Design review of a minibinder for an Mth938-like domain-containing protein

The target is an Mth938-like domain-containing protein from Candidatus Acetothermia bacterium.

Target sequence: MVSVKVSSYRFGSVRIDGKTYRHDVLLIGDEILHPWERREGHSLHPDDLTWLITREPKTLIVGTGAFGRLRVPEETKAWLTKQGIELIALPTKEAIVEYNRRVAAGERAACGLHLTC

Starting binder sequence: SEILMARMLLAVFSAPAEETDRLLRAFERRLAQVHLPDAEAYEILDHYSRMARILVDFWQGGKITRAQFEKGRQQVKEDTQEAMREWAEKMRRQ

A model of the two together, with the target as the first chain:
Amino acid sequence: MVSVKVSSYRFGSVRIDGKTYRHDVLLIGDEILHPWERREGHSLHPDDLTWLITREPKTLIVGTGAFGRLRVPEETKAWLTKQGIELIALPTKEAIVEYNRRVAAGERAACGLHLTC
Amino acid sequence: SEILMARMLLAVFSAPAEETDRLLRAFERRLAQVHLPDAEAYEILDHYSRMARILVDFWQGGKITRAQFEKGRQQVKEDTQEAMREWAEKMRRQ
Repeated sequence: MVSVKVSSYRFGSVRIDGKTYRHDVLLIGDEILHPWERREGHSLHPDDLTWLITREPKTLIVGTGAFGRLRVPEETKAWLTKQGIELIALPTKEAIVEYNRRVAAGERAACGLHLTC
Repeated sequence: SEILMARMLLAVFSAPAEETDRLLRAFERRLAQVHLPDAEAYEILDHYSRMARILVDFWQGGKITRAQFEKGRQQVKEDTQEAMREWAEKMRRQ
């Protein structure tokens, strides 16, 4: 699987494969969902992940925003476990570092990046 | 007049932290009044003014510290400069 890396992140924007994205994104391999709009702005629900789940990630790394305001409710964590998907939730700058590390190691990792708060 | 608007927005980011909200309000009013012919430039300016608004509201609401506000504002400033530079270069090649 060819995986693109995230090259930089600033409050409200992210650069991926030479292109700047100014809305939230889902990323796996070389596929990007943009804009990534959620049912609730700061809470992650299983409905927000249907595009990603069909692509069968081993690991989902969630960037929770610059200030960590995107929550992952316990029901969503349990649902991901049921799907066999490892969840890692980190502030977005740290989430990007972890995502890039895992794809460089050849893991089938995906990320969902919340770019603001 | 896209360049003049960009300079106005960058001035918001360069002011003392306490002046950001006042200057941003002035920018927001000006952006609402002008008709910028280039849609991409308008989208860049609108986006970064909204990012600044979020930061100001979070800081004034006590949700982030002054240091977090200033760091976020500096990031928005740098990205605005980069985006407008890229836009201007694109226009020059046309």

All structures here are predicted, and every verdict on binding is computed from their interfaces rather than measured.

The first mutant is Ile64→Val + Glu86→Asp. In the starting binder, loop residue Ile64 rests against target Phe67, and Glu86 on helix 4 forms a salt bridge with target Arg15. The model finds this mutant less likely to bind than the start. Val64 still reaches Phe67, but the shorter Asp86 has no stable partner, and hydrogen bonds from binder His47 and Lys63 disappear. Lost reach is a plausible cause, though the two mutations cannot be separated.

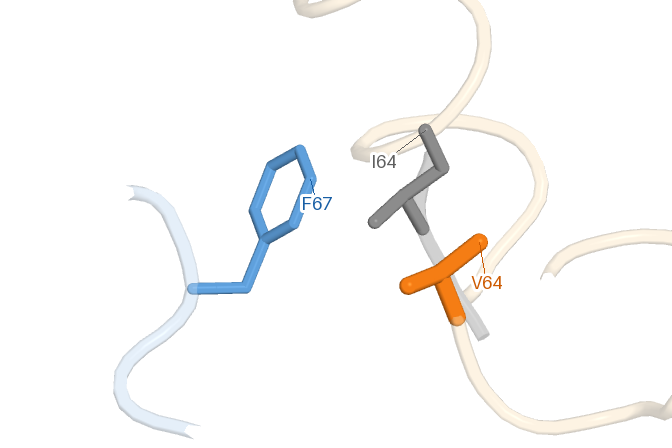
Ile64→Val beside target Phe67, with the old side chain in gray, the new one in orange and target residues in blue. The close-ups each come from a single predicted structure, whose polar contacts are dashed; the text goes by what most predictions agree on, which may be fewer bonds.

Lys63→Val changes a binder loop residue that makes a backbone hydrogen bond with target Arg69. Binding becomes less likely, by the model. Val63 only grazes Arg69, and binder Gln75 loses its hydrogen bond to the backbone of target Phe11. A β-branched residue may favor a loop shape that fits the target less well.

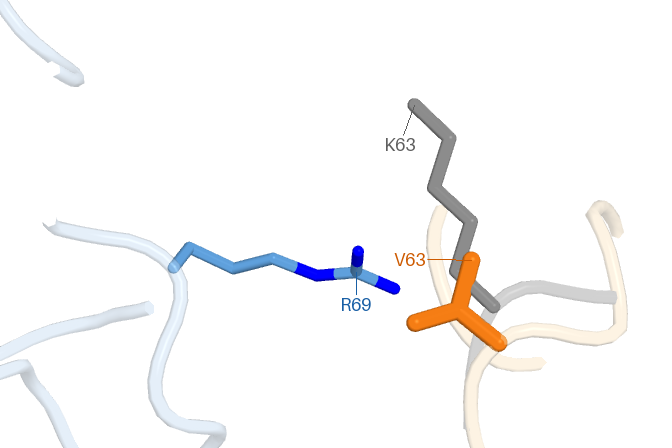
Lys63→Val with target Arg69.

Met51→Ala + Glu78→Val alters both contact helices. Met51 on binder helix 3 lies against target Phe11, Gly12 and Thr116, while Glu78 on helix 4 pairs with target Arg10. The pair is predicted to be far less likely to bind. Ala51 retains only Phe11, and Val78 hardly meets Arg10. Either the lost nonpolar bulk or the lost charge could explain the drop.

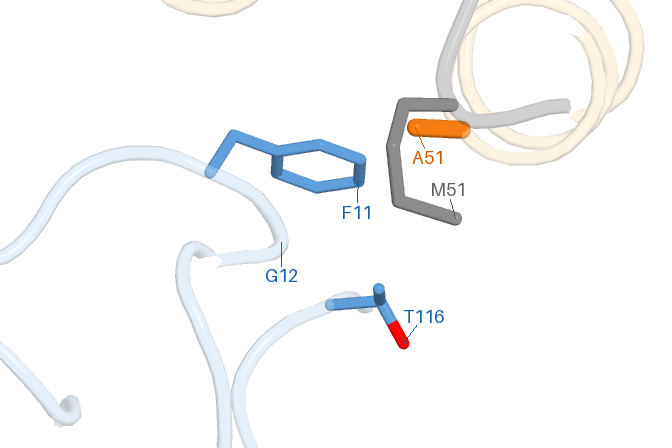
Met51→Ala with target Phe11, Gly12 and Thr116.

Met51→Phe puts an aromatic ring at that same site against target Phe11, Gly12 and Thr116. By the model, it is less likely to bind than the starting design. Phe51 touches the same residues, but its neighbors rearrange: binder Ile54 leaves Phe11, Leu55 leaves Phe67, and His47 loses its hydrogen bond to the Gly12 backbone. Flexible methionine probably fits here in a way that a rigid ring cannot.

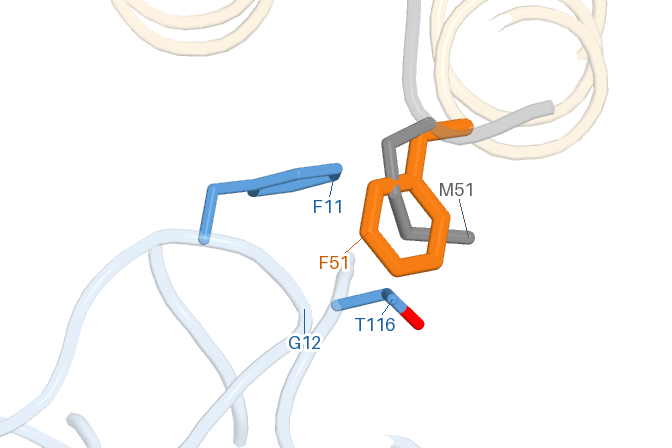
Met51→Phe with target Phe11, Gly12 and Thr116.

In Gln68→Arg + Glu78→Tyr, both on binder helix 4, the old glutamine only brushes target Phe67 and the old glutamate bridges to target Arg10. The computed chance of binding falls sharply. The model cannot place this binder reliably, so there are no contacts to interpret. Both mutations make the binder more positive opposite an arginine-rich surface, which may be the trouble.

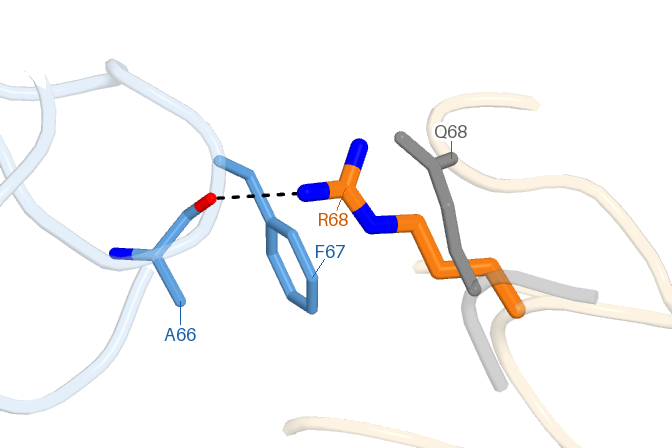
Gln68→Arg with target Ala66 and Phe67.

Leu55→Tyr replaces a helix 3 residue that contacts both target Phe11 and Phe67. The model rates it about as likely to bind as the start, which remains the best design so far. Tyr55 keeps Phe11, while binder Phe58 moves from target Arg69 to Phe67 and the Lys63 hydrogen bond is lost. The gains and losses appear to cancel.

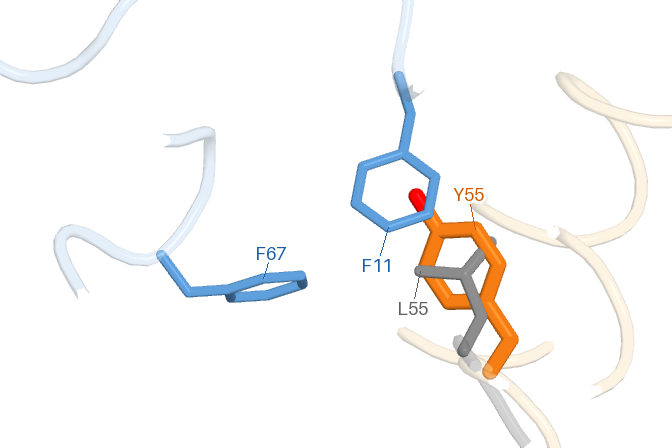
Leu55→Tyr with target Phe11 and Phe67.

Leu55→Met offers the same two target phenylalanines an unbranched side chain. This mutant is less likely to bind, according to the model. Met55 touches both rings, yet binder His47 and Met51 lose their hold on target Gly12, and Ile54 slips off Phe11. Leucine and tyrosine may brace the surrounding residues better than a flexible chain, though the contacts at position 55 do not explain the result.

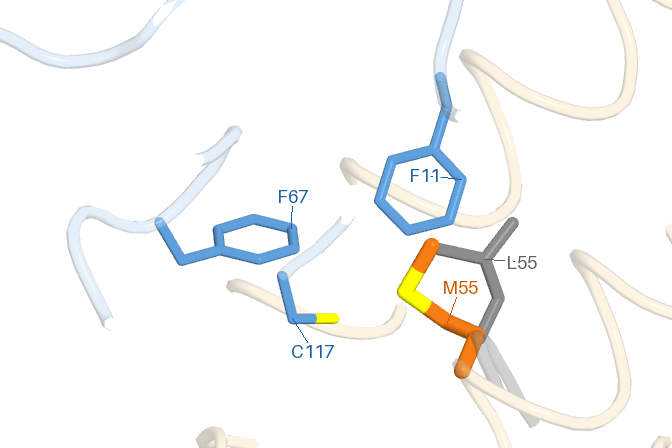
Leu55→Met with target Phe11, Phe67 and Cys117.

Ile54→Leu + Ile64→Tyr replaces the binder isoleucines that lie against target Phe11 and Phe67, respectively. The prediction is a lower likelihood of binding. The binder shifts, with Leu54 now on target Thr116 and Tyr64 on Phe67 and Cys117. Binder Glu43 gains a salt bridge to target Arg22, but Tyr48 loses its hydrogen bond there and Leu55 leaves Phe67. The new contacts seem a poor trade for the original fit.

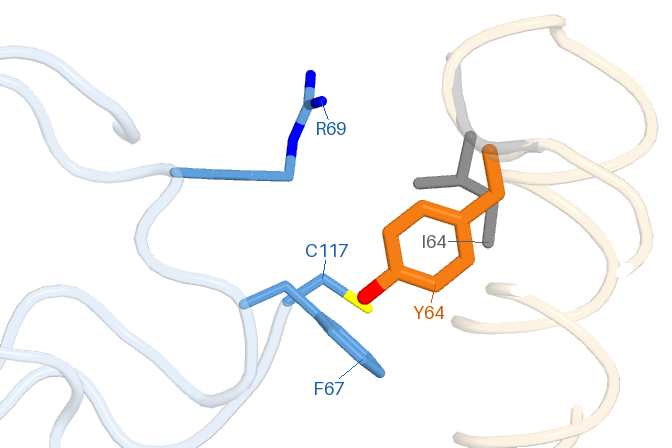
Ile64→Tyr with target Phe67, Arg69 and Cys117, the old binder laid onto the new pose.

Phe58→Tyr + Lys63→Leu changes the helix 3 ring that sits against target Arg69 and Cys117, along with the loop residue hydrogen-bonded to Arg69. The model again makes binding less likely. Tyr58 keeps the ring's contacts and adds Phe67, but Leu63 has no lasting contact, and binder Gln75 and Val76 let go of target Phe11. The resemblance to Lys63→Val suggests that losing the lysine is the costly part.

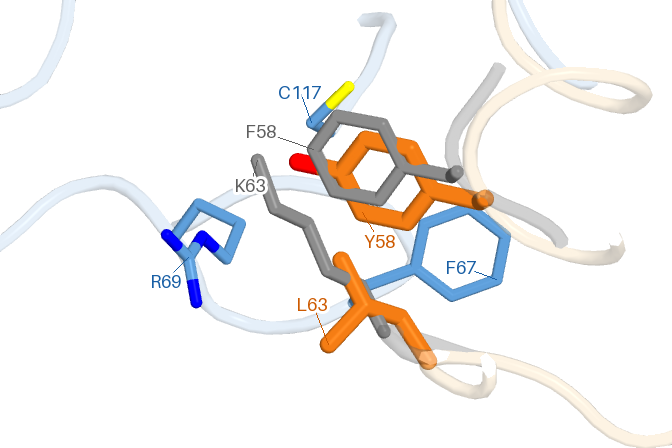
Phe58→Tyr + Lys63→Leu with target Phe67, Arg69 and Cys117.

Phe58→Tyr + Asp79→Glu combines the same ring substitution, beside target Arg69 and Cys117, with a longer acid on helix 4. Binder Asp79 lies against target Arg10, forms a salt bridge with it and hydrogen-bonds to Ser13. This mutant is far more likely to bind, by the model, and becomes the best design so far, with both mutations carried forward. Tyr58 keeps the ring's partners, Glu79 holds Arg10 but gives up Ser13, and binder Tyr48 settles against target Arg22. These modest changes do not explain so large a gain, and neither mutation can take the credit alone.

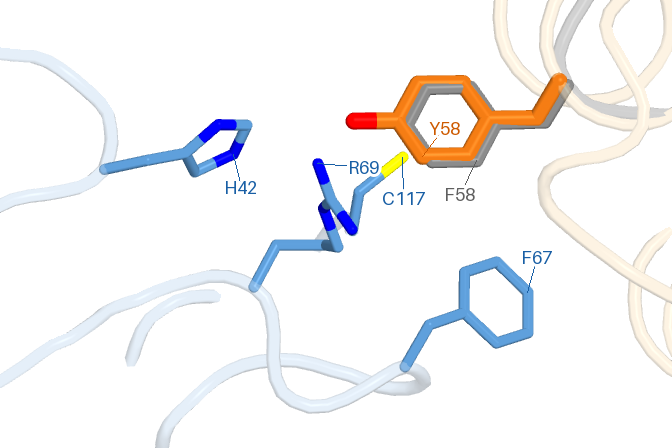
Phe58→Tyr with target His42, Phe67, Arg69 and Cys117.

On this new background, Tyr48→Trp + Tyr58→Gly replaces two tyrosines on binder helix 3. Tyr48 leans on target Arg22 and hydrogen-bonds to it, while Tyr58 covers Arg69 and Cys117. Compared with the best design so far, the mutant is predicted to be less likely to bind. Trp48 lacks the hydroxyl and meets target Ser13 instead, and Gly58 makes no steady contact. Binder Ile54 and Val76 also leave Phe11, so the tyrosines may help to seat the nonpolar center.

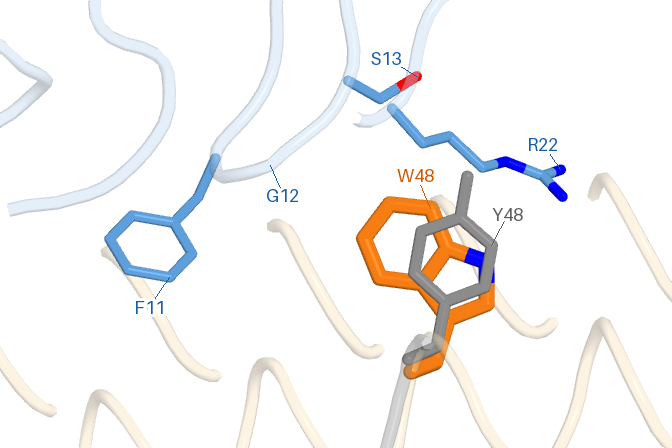
Tyr48→Trp with target Phe11, Gly12, Ser13 and Arg22.

Tyr58→Arg + Glu79→Asp exchanges the ring on target Arg69 and Cys117 for a positive charge, and shortens the acid paired with target Arg10. The modelled likelihood of binding drops steeply. Arg58 lies against target His42 and Cys117, away from Arg69, and Asp79 touches Arg10 without a salt bridge. Binder Tyr48 also loses Arg22. Repulsion between Arg58 and Arg69 could contribute, as could the shorter acid.

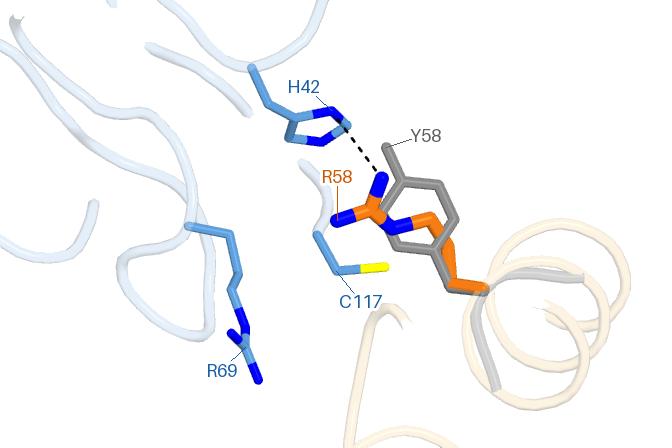
Tyr58→Arg with target His42, Arg69 and Cys117, the old binder laid onto the new pose.

Lys71→Glu reverses a charge on binder helix 4, where the lysine sits close to target Lys93. The model judges the mutant more likely to bind, and Glu71 is kept in the best design so far. The glutamate makes no consistent contact with the target, and the rest of the interface is unchanged. The benefit probably comes from removing the repulsion between two lysines, which needs no new bond.

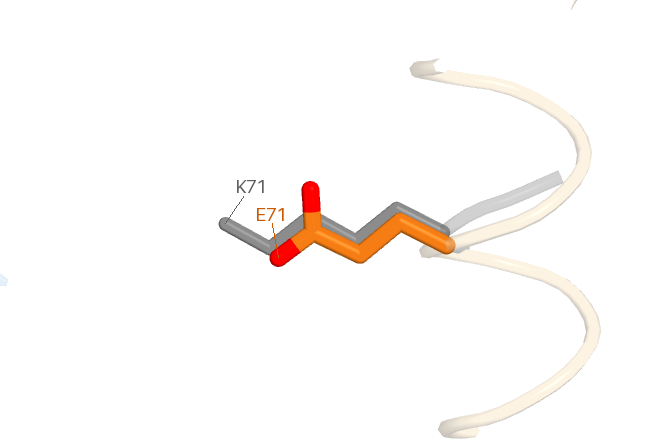
Lys71→Glu, with no target residue close enough to be drawn.

Leu55→Phe + Tyr58→Val moves an aromatic ring one turn along binder helix 3. Leu55 contacts target Phe11 and Phe67, and Tyr58 contacts Arg69 and Cys117. Binding is much less likely, by the model, which finds no dependable placement for the binder. Since tyrosine was tolerated at 55 earlier, the loss of the ring at 58 is the stronger suspect, though it is not tested alone.

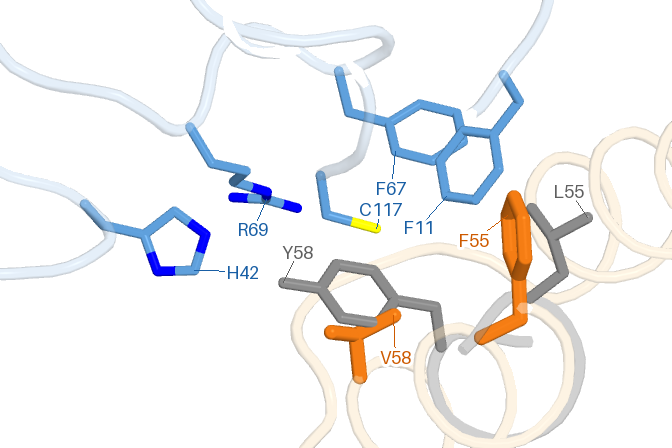
Leu55→Phe + Tyr58→Val with target Phe11, His42, Phe67, Arg69 and Cys117.

Leu55→Tyr + Glu79→Asp revisits the binder leucine on target Phe11 and Phe67 and the glutamate on target Arg10. The result is less likely to bind in the model than the best design so far. Tyr55 keeps only Phe11, and Asp79 retains the salt bridge. Binder Tyr58 now hydrogen-bonds to Arg69 instead of lying against it, and Val76 leaves Phe11. Leu55→Tyr made little difference to the starting design, which hints that aspartate suits position 79 less than glutamate, although the background has changed.

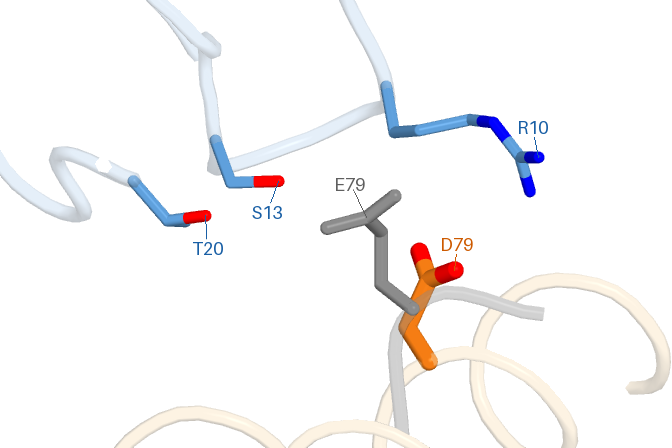
Glu79→Asp with target Arg10, Ser13 and Thr20.

Gln75→Glu + Glu79→Gly shifts a negative charge one turn along binder helix 4. Gln75 rests on target Arg10 and hydrogen-bonds to the Phe11 backbone, while Glu79 forms a salt bridge with Arg10. By the model this mutant is more likely to bind, and both mutations are kept. Glu75 preserves the glutamine's contacts and adds a salt bridge to target Lys93, which binder Glu71 now also reaches. Gly79 scarcely touches Arg10, but binder Glu78 and Glu82 still pair with it. The new bridges plausibly outweigh the lost one, so the gain need not mean that glycine itself helps.

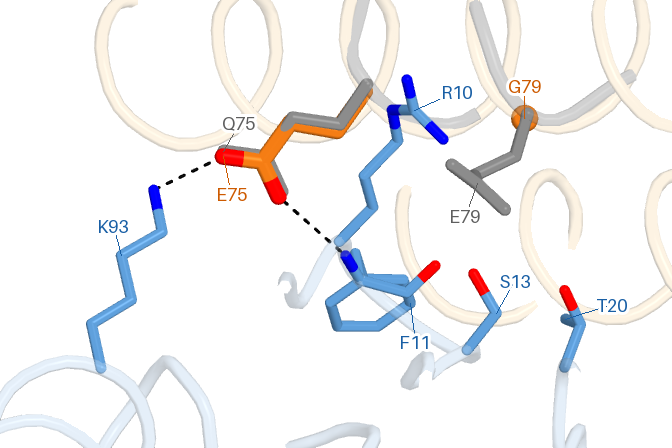
Gln75→Glu + Glu79→Gly with target Arg10, Phe11, Ser13, Thr20 and Lys93.

The best design overall differs from the start by Phe58→Tyr + Lys71→Glu + Gln75→Glu + Asp79→Gly. The model places it confidently and finds it far more likely to bind than the starting binder.

Final binder sequence: SEILMARMLLAVFSAPAEETDRLLRAFERRLAQVHLPDAEAYEILDHYSRMARILVDYWQGGKITRAQFEEGRQEVKEGTQEAMREWAEKMRRQ

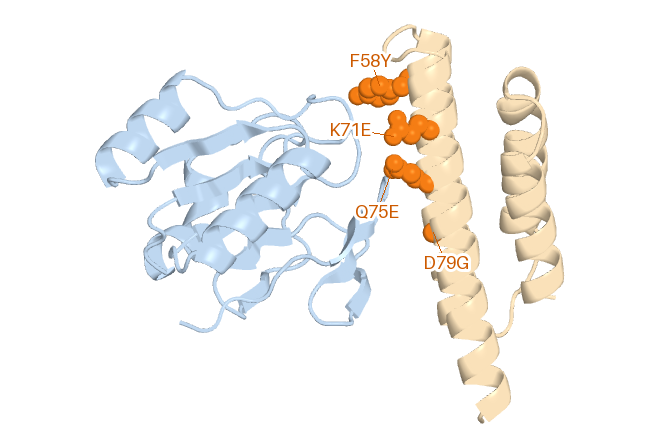
The final complex, with the target in pale blue, the binder in pale orange and the side chains that differ from the start as orange spheres.

For this target, the predictions favor a closely fitted nonpolar center with acids alongside it. Binder Met51, Ile54, Leu55 and Val76 gather around target Phe11, while Leu55, Ile64 and Gln68 meet Phe67. Aliphatic side chains suit the center, with tyrosine tolerated at 55 in the starting design. Position 58 appears to need an aromatic ring against target Arg69 and Cys117. At the edges, the favored designs keep the hydrogen bonds from binder His47 to the target Gly12 backbone, from Tyr48 to Arg22 and from the Lys63 loop to Arg69.

On binder helix 4, the model favors glutamates: 71 and 75 for target Lys93, 78 and 82 for Arg10, and 86 for Arg15. Position 79 can give up its acid when 75 gains one. The predictions argue against positive charge near target Lys93, phenylalanine at binder position 51, methionine at 55 and nonpolar replacements for Lys63. Mutants that lose Glu78, shorten Glu86 or remove the ring at 58 also fare worse in the model, although each of those changes is seen only alongside another mutation.